# Varying a nanobody against a DUF86 protein

The target, a DUF86 domain-containing protein from Cyanobacteriota (possibly one domain of it): MITDRDRQSLVDIINSITLAGEYLQHKSQADFEQDPILQDAIIRRIEIVGEAAARLSETARNEMQAVSWKQIIGMRNIMIHQYDRVDLQLVWDTVTQAFPRLIQSLQPYL

The starting binder, a nanobody: QVQLQESGGGLVQAGGSLRLSCTTSGFTSNSFILSWFRQAPGEEREFVGAILYSTGGTDYADSVKGRFTISRDNAKNTFYLQMNSLKTEDTAVYYCARAKVLSLVLRDYVWGQGTQVTVSS

This is the structural model for those sequences.
């Protein structure tokens, strides 16, 4: 049972993932690693994804069992929130590799 | 080809402690997350906690915070789950799991065989 509020949270996730991809458009990994403003923008998109995932109902998360919702929610804690340093390789791989797969996994529920 | 093997499971009394090990090989990057999951009979697989290899950062499910600790041995590619103050509801098969990249889809994980932990009252 995915409610209208749950759908809005999924839309917020998709929008933030899409923006992160757009921010990296035409950028190399080296460009990203040398650009603190771009890094901050990407990190903000990741934070929004985690916050939106946390707003999903338990029912909605249980219906979307192919998605690692607890890992998405904890992504900020592991990668960004708990440290004064960020693993930029992991951030790059998340946006360029993991996010496109997440979008594909969410399509059936939109 | 990433490979994972858990060990250290067994029978323990409630309130006791147990340490599980996960040995991993075949990874090509220091940017990976090693996760622990558990599954009780008839239940869905439940996230327990995870560690980011590069920084040592951890996160835990609320049900185990303060009781379980994930750590690693830098020299041996071995990860540990220290389980303290065990409860009967902690009884499950425990799995370590890893993705080549941060995986947000469960089928992208590589799973170990699992190790049984049984907590008796």
């Amino acid at each position: 049972m995915i409610t209208d509020r749950d759908r809005q949270s999924l839309v917020d996730i998709i929008n933030s993932i899409t923006l992160a991809g757009e921010y990296l458009q035409h950028k190399s990994q080296a460009d990203f690693e040398q650009d603190p403003i771009l890094q901050d923008a990407i990190i903000r998109r990741i934070e929004i994804v985690g916050e939106a995932a946390a707003r999903l109902s338990e029912t909605a998360r249980n219906e979307m069992q192919a998605v690692s919702w607890k890992q998405i929610i904890g992504m900020r804690n592991i990668m960004i929130h708990q440290y004064d340093r960020v693993d930029l390789q992991l951030v790059w791989d998340t946006v360029t590799q993991a996010f496109p797969r997440l979008i594909q996994s969410l399509q059936p529920y939109l | 080809q990433v490979q994972l093997q858990e060990s250290g499971g067994g029978l323990v009394q409630a309130g006791g402690s147990l340490r599980l090990s996960c040995t991993t090989s075949g990874f090509t990057s220091n940017s990976f997350i090693l996760s622990w999951f558990r599954q009780a009979p008839g239940e869905e697989r439940e996230f327990v906690g995870a560690i980011l290899y590069s920084t040592g950062g951890t996160d835990y499910a609320d049900s185990v915070k303060g009781r379980f600790t994930i750590s690693r041995d830098n020299a041996k590619n071995t990860f540990y789950l220290q389980m303290n103050s065990l409860k009967t509801e902690d009884t499950a098969v425990y799995y370590c799991a890893r993705a080549k990249v941060l995986s947000l889809v469960l089928r992208d994980y590589v799973w170990g065989q699992g190790t049984q932990v049984t907590v008796s009252s």

The site combined target helices, bearing residues such as Q71, M75, I78 and R101, with loop residues including A66, S68 and D87. Numbering is sequential along each chain and follows no antibody scheme. All structures and binding effects here were computed, not measured.

Each mutant was made from the incumbent, the best binder so far, and its mutations were carried forward only if it took over that role.

## 1. L104→F + L106→P

In CDR3, L104 lay against target I72, A98, F99 and L102 and shared a backbone hydrogen bond with target S68. L106 bonded likewise to target A66. The mutant was predicted to associate more readily than the incumbent, and replaced it.

F104 kept the old contacts and added target Q71, M75 and T94, while P106, lacking an amide hydrogen, lost its bond. The ring may have filled the hydrophobic pocket better, but neither mutation was tested alone.

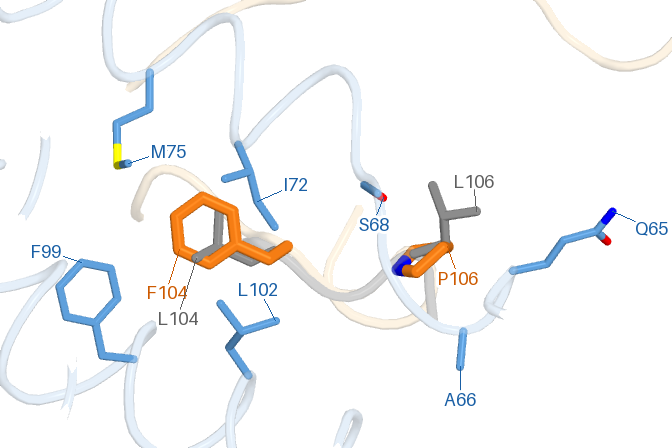
L104→F + L106→P, with old side chains gray, new ones orange, and target residues including A66, S68, I72 and M75 blue. Each close-up shows one of several predicted models, with close polar atoms joined by dashes; the text follows the consensus of the predictions, so the two can differ.

## 2. G57→W

G57 in CDR2 only grazed target I78. Predicted binding after G57→W was better than the incumbent's, and the mutation was kept. W57 rested on I78, plausibly covering exposed hydrophobic surface. The pose also shifted, moving binder S31 from target D87, Q89 and L90 to D93, so the gain may not have been purely local.

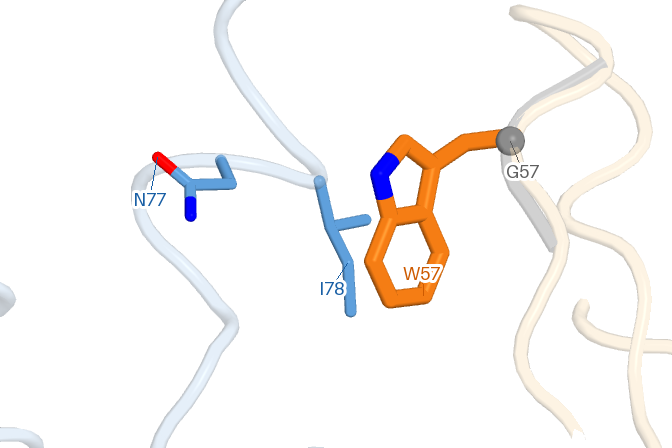
G57→W near target N77 and I78, with the old binder laid onto the new pose.

## 3. V105→E

V105 in CDR3 leaned on target R101 and S105. In short, the prediction was much worse binding. No reliable complex emerged. Despite the nearby arginine, a carboxylate probably suited this spot less well than a compact nonpolar group.

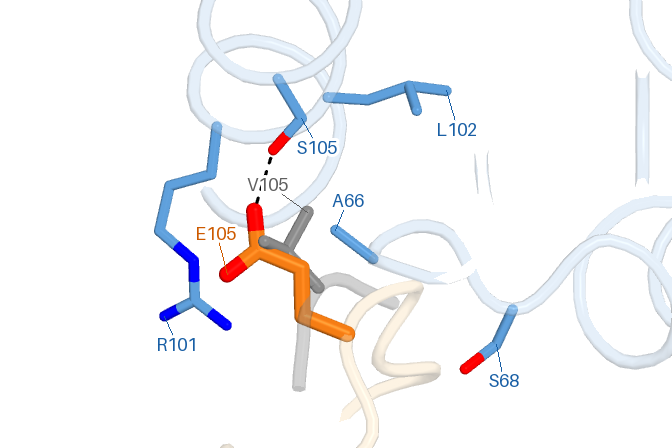
V105→E near target R101, L102 and S105.

## 4. L52→W

L52 in CDR2 touched target L90. The mutant was expected to associate more readily than the incumbent, and succeeded it. W52 lay across target Q71, M75 and I78, suggesting that the broad indole reached surface that leucine left uncovered.

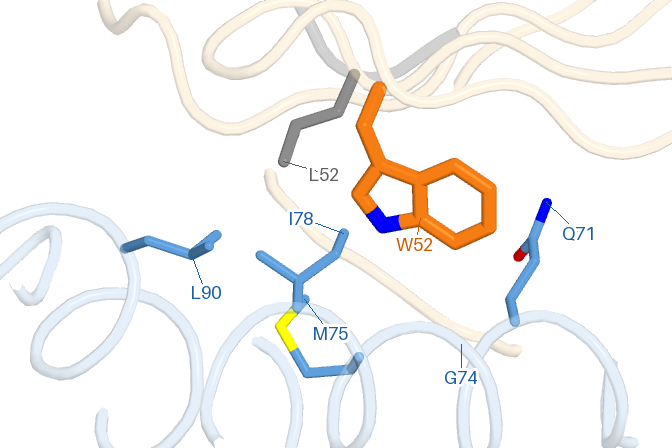
L52→W near target Q71, M75, I78 and L90.

## 5. D108→Q

D108 in CDR3 formed a salt bridge with target R101. Computed binding after D108→Q was far worse than the incumbent's. The binder's placement became uncertain, probably because a neutral amide could not replace the charge pair.

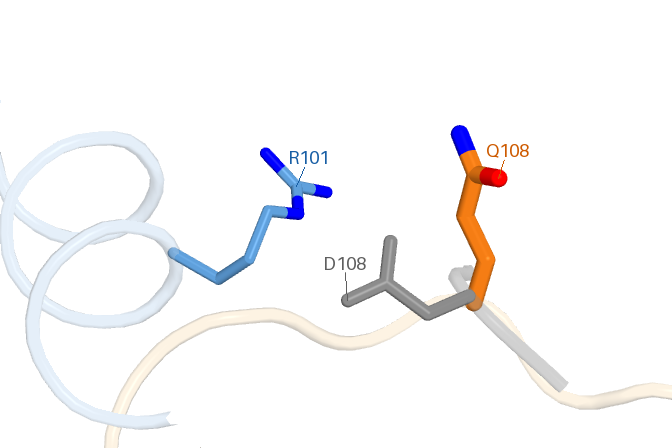
D108→Q beside target R101, laid onto the earlier pose.

## 6. V101→S + Y109→T

In CDR3, V101 touched target Q97, and Y109 hydrogen-bonded to target Q71. The forecast, briefly, was much weaker binding. No dependable pose was found. Lost packing at 101 or lost reach at 109 could each have been responsible.

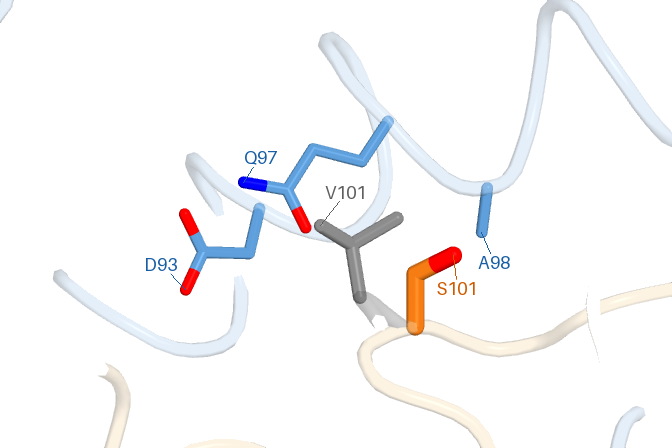
V101→S near target D93, Q97 and A98, laid onto the earlier pose.

## 7. S54→G

S54 in CDR2 hydrogen-bonded to target D87. The mutant was predicted to associate about as readily as the incumbent, which stayed. G54 made no lasting contact, while binder T55 met target Q82. The serine's bond apparently mattered little, or the new contact offset its loss.

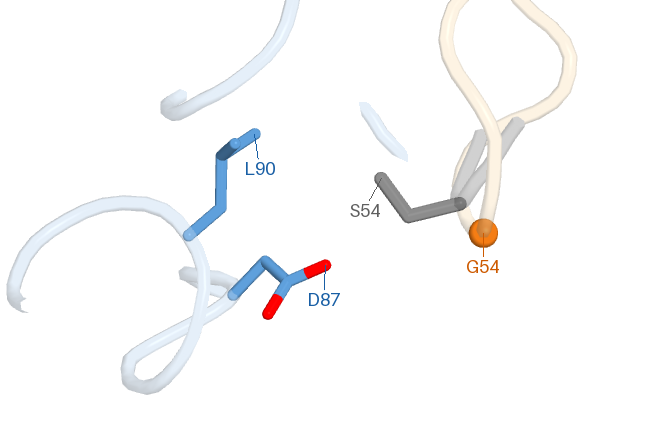
S54→G near target D87 and L90.

## 8. I33→D

I33 in CDR1 rested against target Q71. Modelled binding after I33→D fell far below the incumbent's. The complex was poorly defined, perhaps because burying aspartate would strip water from a charge without offering it a partner.

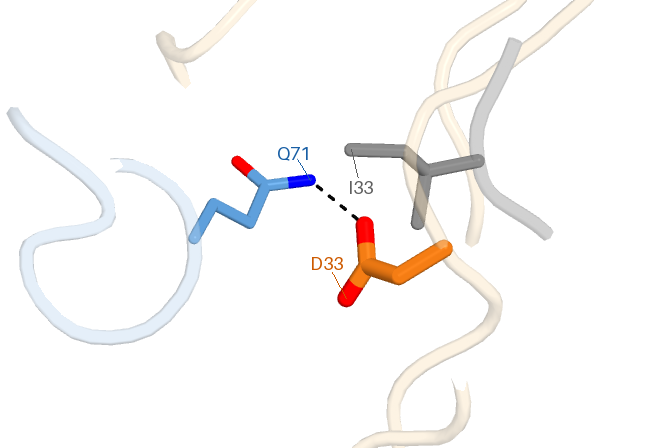
I33→D beside target Q71.

## 9. L102→N

Binder L102, in CDR3, contacted target D93, T94 and A98, and its backbone bonded to target Q97. In short, worse binding was predicted. N102 instead touched target L90 and hydrogen-bonded to T94, while binder S31 lost target D93. The new bond seemingly did not repay the lost nonpolar packing.

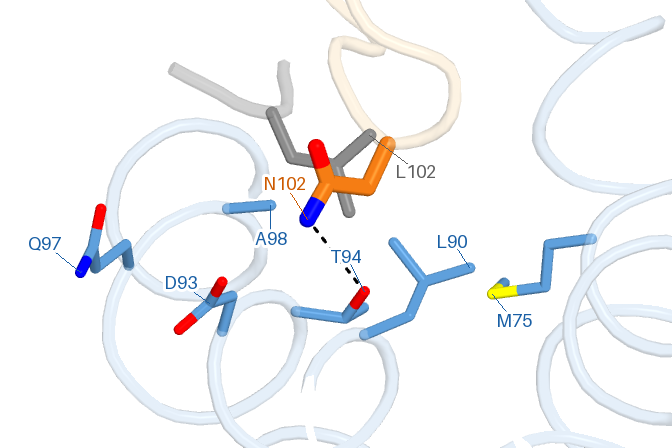
L102→N near target L90, D93, T94 and A98.

## 10. S54→F + Y109→N

S54 in CDR2 and Y109 in CDR3 hydrogen-bonded to target D87 and Q71, respectively. The mutant was expected to associate far less readily than the incumbent. It could not be placed reliably. Mutant 6 had also lost Y109, casting suspicion on that change, but the bulk of F54 could have contributed.

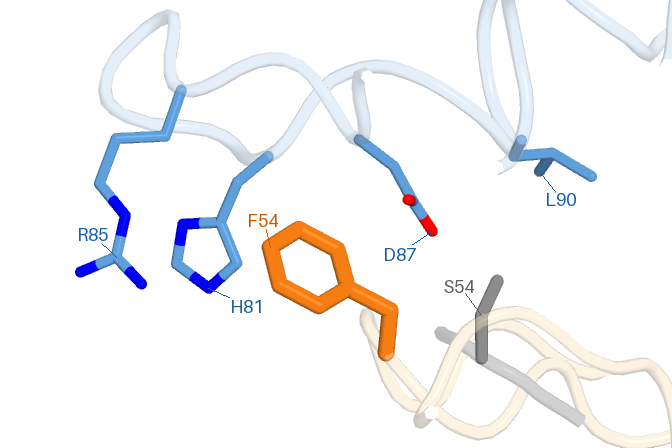
S54→F near target H81, R85, D87 and L90.

## 11. W52→S

W52 in CDR2 covered target Q71, M75 and I78. Predicted binding after W52→S was far worse than the incumbent's. Serine merely brushed target I78, D87 and L90, and binder I33 moved from target Q71 to L90. Together with mutant 4, this suggested that the position rewarded a large hydrophobic surface.

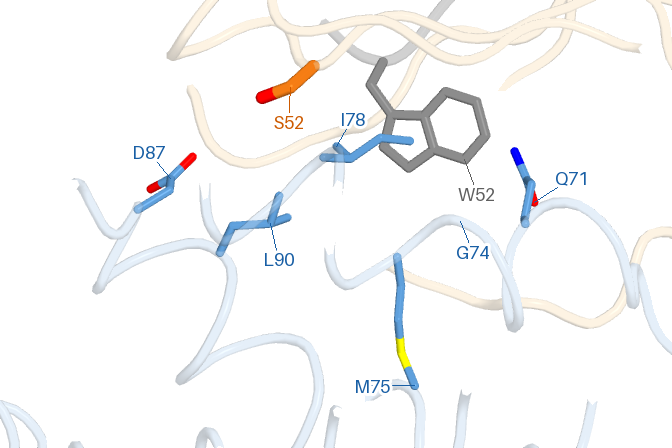
W52→S near target Q71, M75, I78 and L90.

## 12. F104→N

F104 in CDR3 sat among target Q71, I72, M75 and A98. The computed verdict was much poorer binding. No trustworthy pose remained, presumably because a small polar amide left the greasy pocket underfilled.

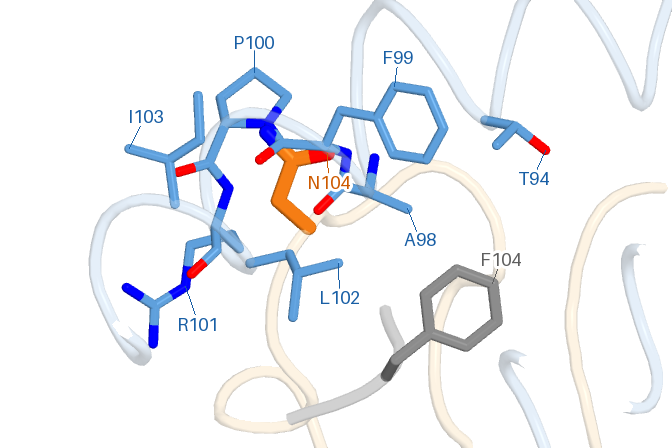
F104→N near target T94, A98, F99 and L102, laid onto the earlier pose.

## 13. V105→H

V105 in CDR3 still contacted target R101 and S105. The mutant was predicted to associate far less readily than the incumbent. Its position on the target was unresolved. Histidine, like glutamate, is larger and more polar than valine, and either property might explain both results.

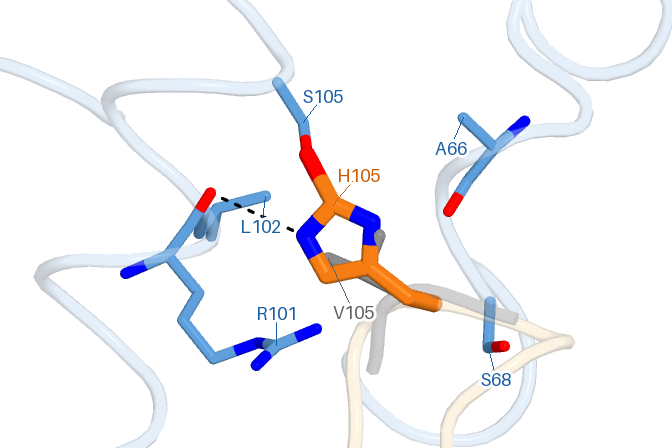
V105→H near target R101, L102 and S105.

## 14. P106→S

P106 in CDR3 lay against target V67 and S68. Computed binding after P106→S surpassed the incumbent's, and serine was adopted. S106 restored the backbone pairing with target A66 and also bonded to that backbone through its side chain. Regaining the amide hydrogen was the likely benefit.

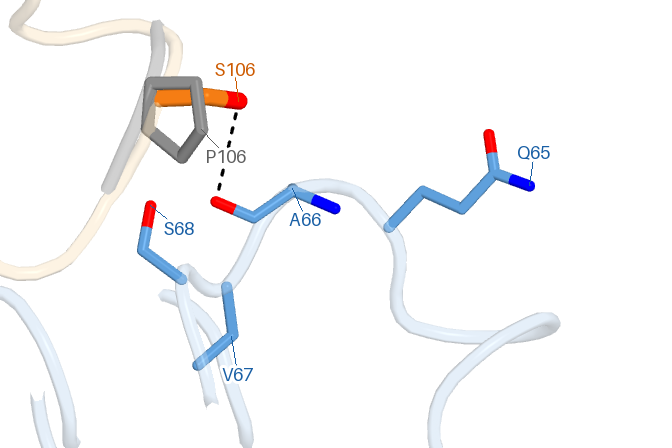
P106→S near target A66, V67 and S68.

## 15. L102→D

Binder L102 in CDR3 pressed against target D93, T94 and A98, its backbone bonding to Q97 and A98. In brief, far worse binding was expected. No convincing complex formed. Aspartate probably shared asparagine's poor packing and added repulsion from target D93.

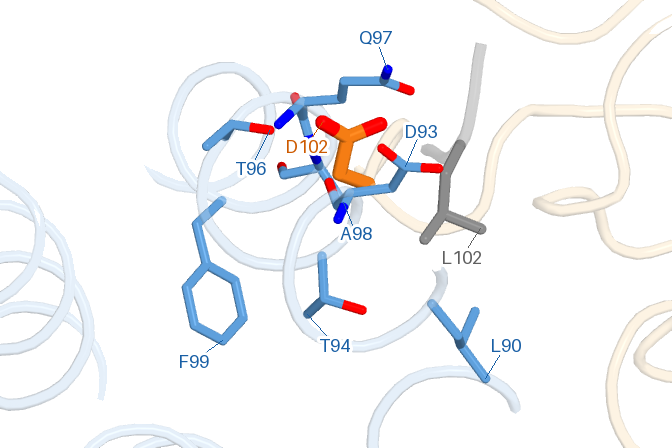
L102→D near target D93, T94, Q97 and A98, laid onto the earlier pose.

## 16. K100→D

K100 in CDR3 had no consistent contact with the target. The mutant was modelled as associating far less readily than the incumbent. Its pose was uncertain, and direct contacts did not explain the loss. Reversing the charge may have disturbed the loop's shape.

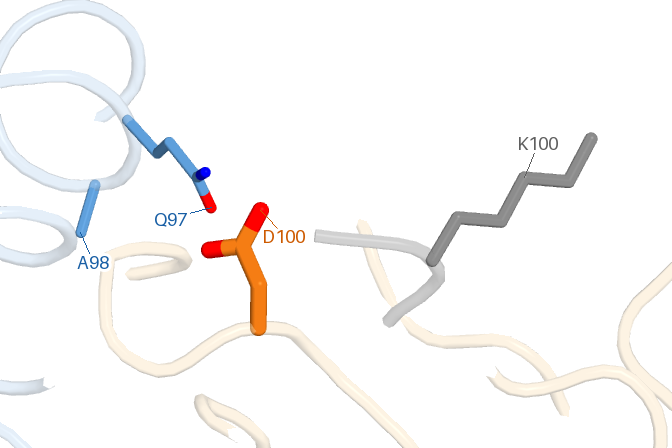
K100→D near target Q97 and A98, laid onto the earlier pose.

## 17. F104→Y

F104 in CDR3 occupied the pocket lined by target Q71, I72, M75 and A98. Predicted binding after F104→Y was far worse than the incumbent's. No clear binding mode emerged. Tyrosine adds only a hydroxyl, so the pocket apparently lacked either room or a partner for it.

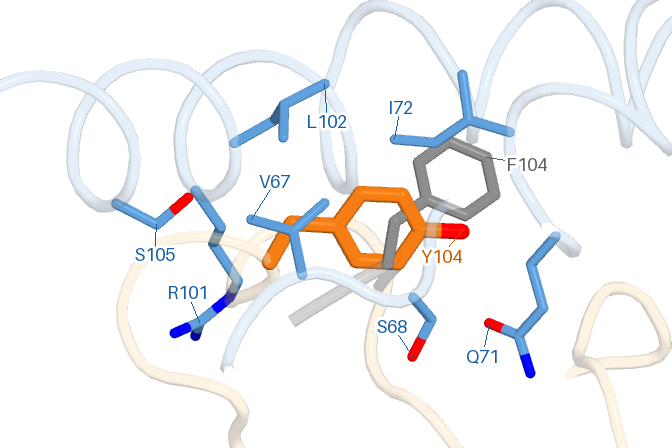
F104→Y near target S68, Q71, I72 and L102, laid onto the earlier pose.

## 18. S106→L

S106 in CDR3 hydrogen-bonded to the backbone of target A66. The prediction, in short, was better binding, and the mutant became the incumbent. L106 kept the backbone pairing and laid its side chain against A66. Binder W52 gained a hydrogen bond to target Q71, and F104 regained target F99, though some other contacts lapsed. Leucine plausibly combined serine's free amide with nonpolar packing.

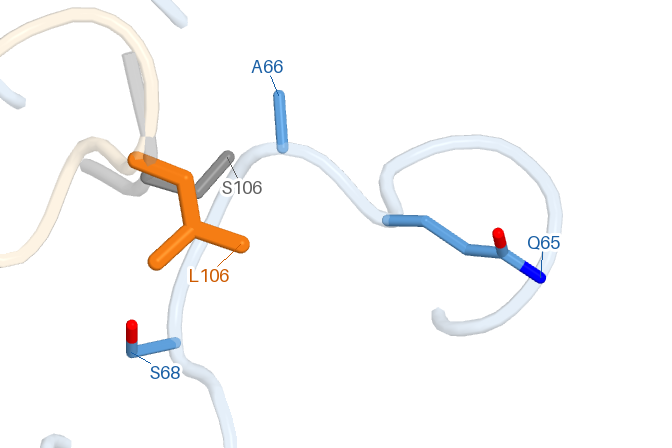
S106→L near target Q65, A66 and S68.

## The resulting design

The best design overall: QVQLQESGGGLVQAGGSLRLSCTTSGFTSNSFILSWFRQAPGEEREFVGAIWYSTGWTDYADSVKGRFTISRDNAKNTFYLQMNSLKTEDTAVYYCARAKVLSFVLRDYVWGQGTQVTVSS

It carried L52→W + G57→W + L104→F, with position 106 back at its original leucine. It was predicted to bind far better than the start, through a confidently modelled interface.

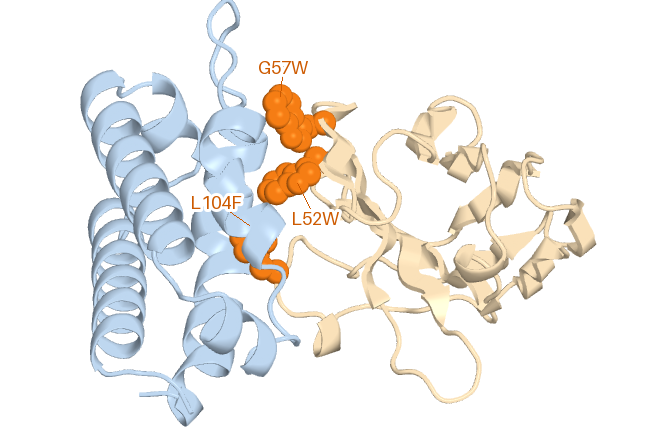
The final complex, with the target pale blue, the binder pale orange, and side chains that differ from the start as orange spheres.

## What the target wants

The predictions favored hydrophobic anchors in CDR3 and CDR2. Binder position 104 did best with phenylalanine against target I72, M75 and A98, and 102 with leucine against target T94 and A98. Tryptophans at 52 and 57 covered the surface around target I78. Isoleucine at 33 and compact valine at 105 were preferred to the polar alternatives tried.

Among polar interactions, the predictions favored an acid at 108 facing target R101, and a free backbone amide at 106, best supplied by leucine, facing target A66. Binder Y109 seemed worth keeping, although it was never changed alone, whereas the S54 side chain appeared dispensable.

The changes to avoid, by the same predictions, were polar or charged groups at binder positions 33, 102, 104 and 105, even a lone hydroxyl at 104, along with serine at 52, proline at 106 and charge reversal at 100.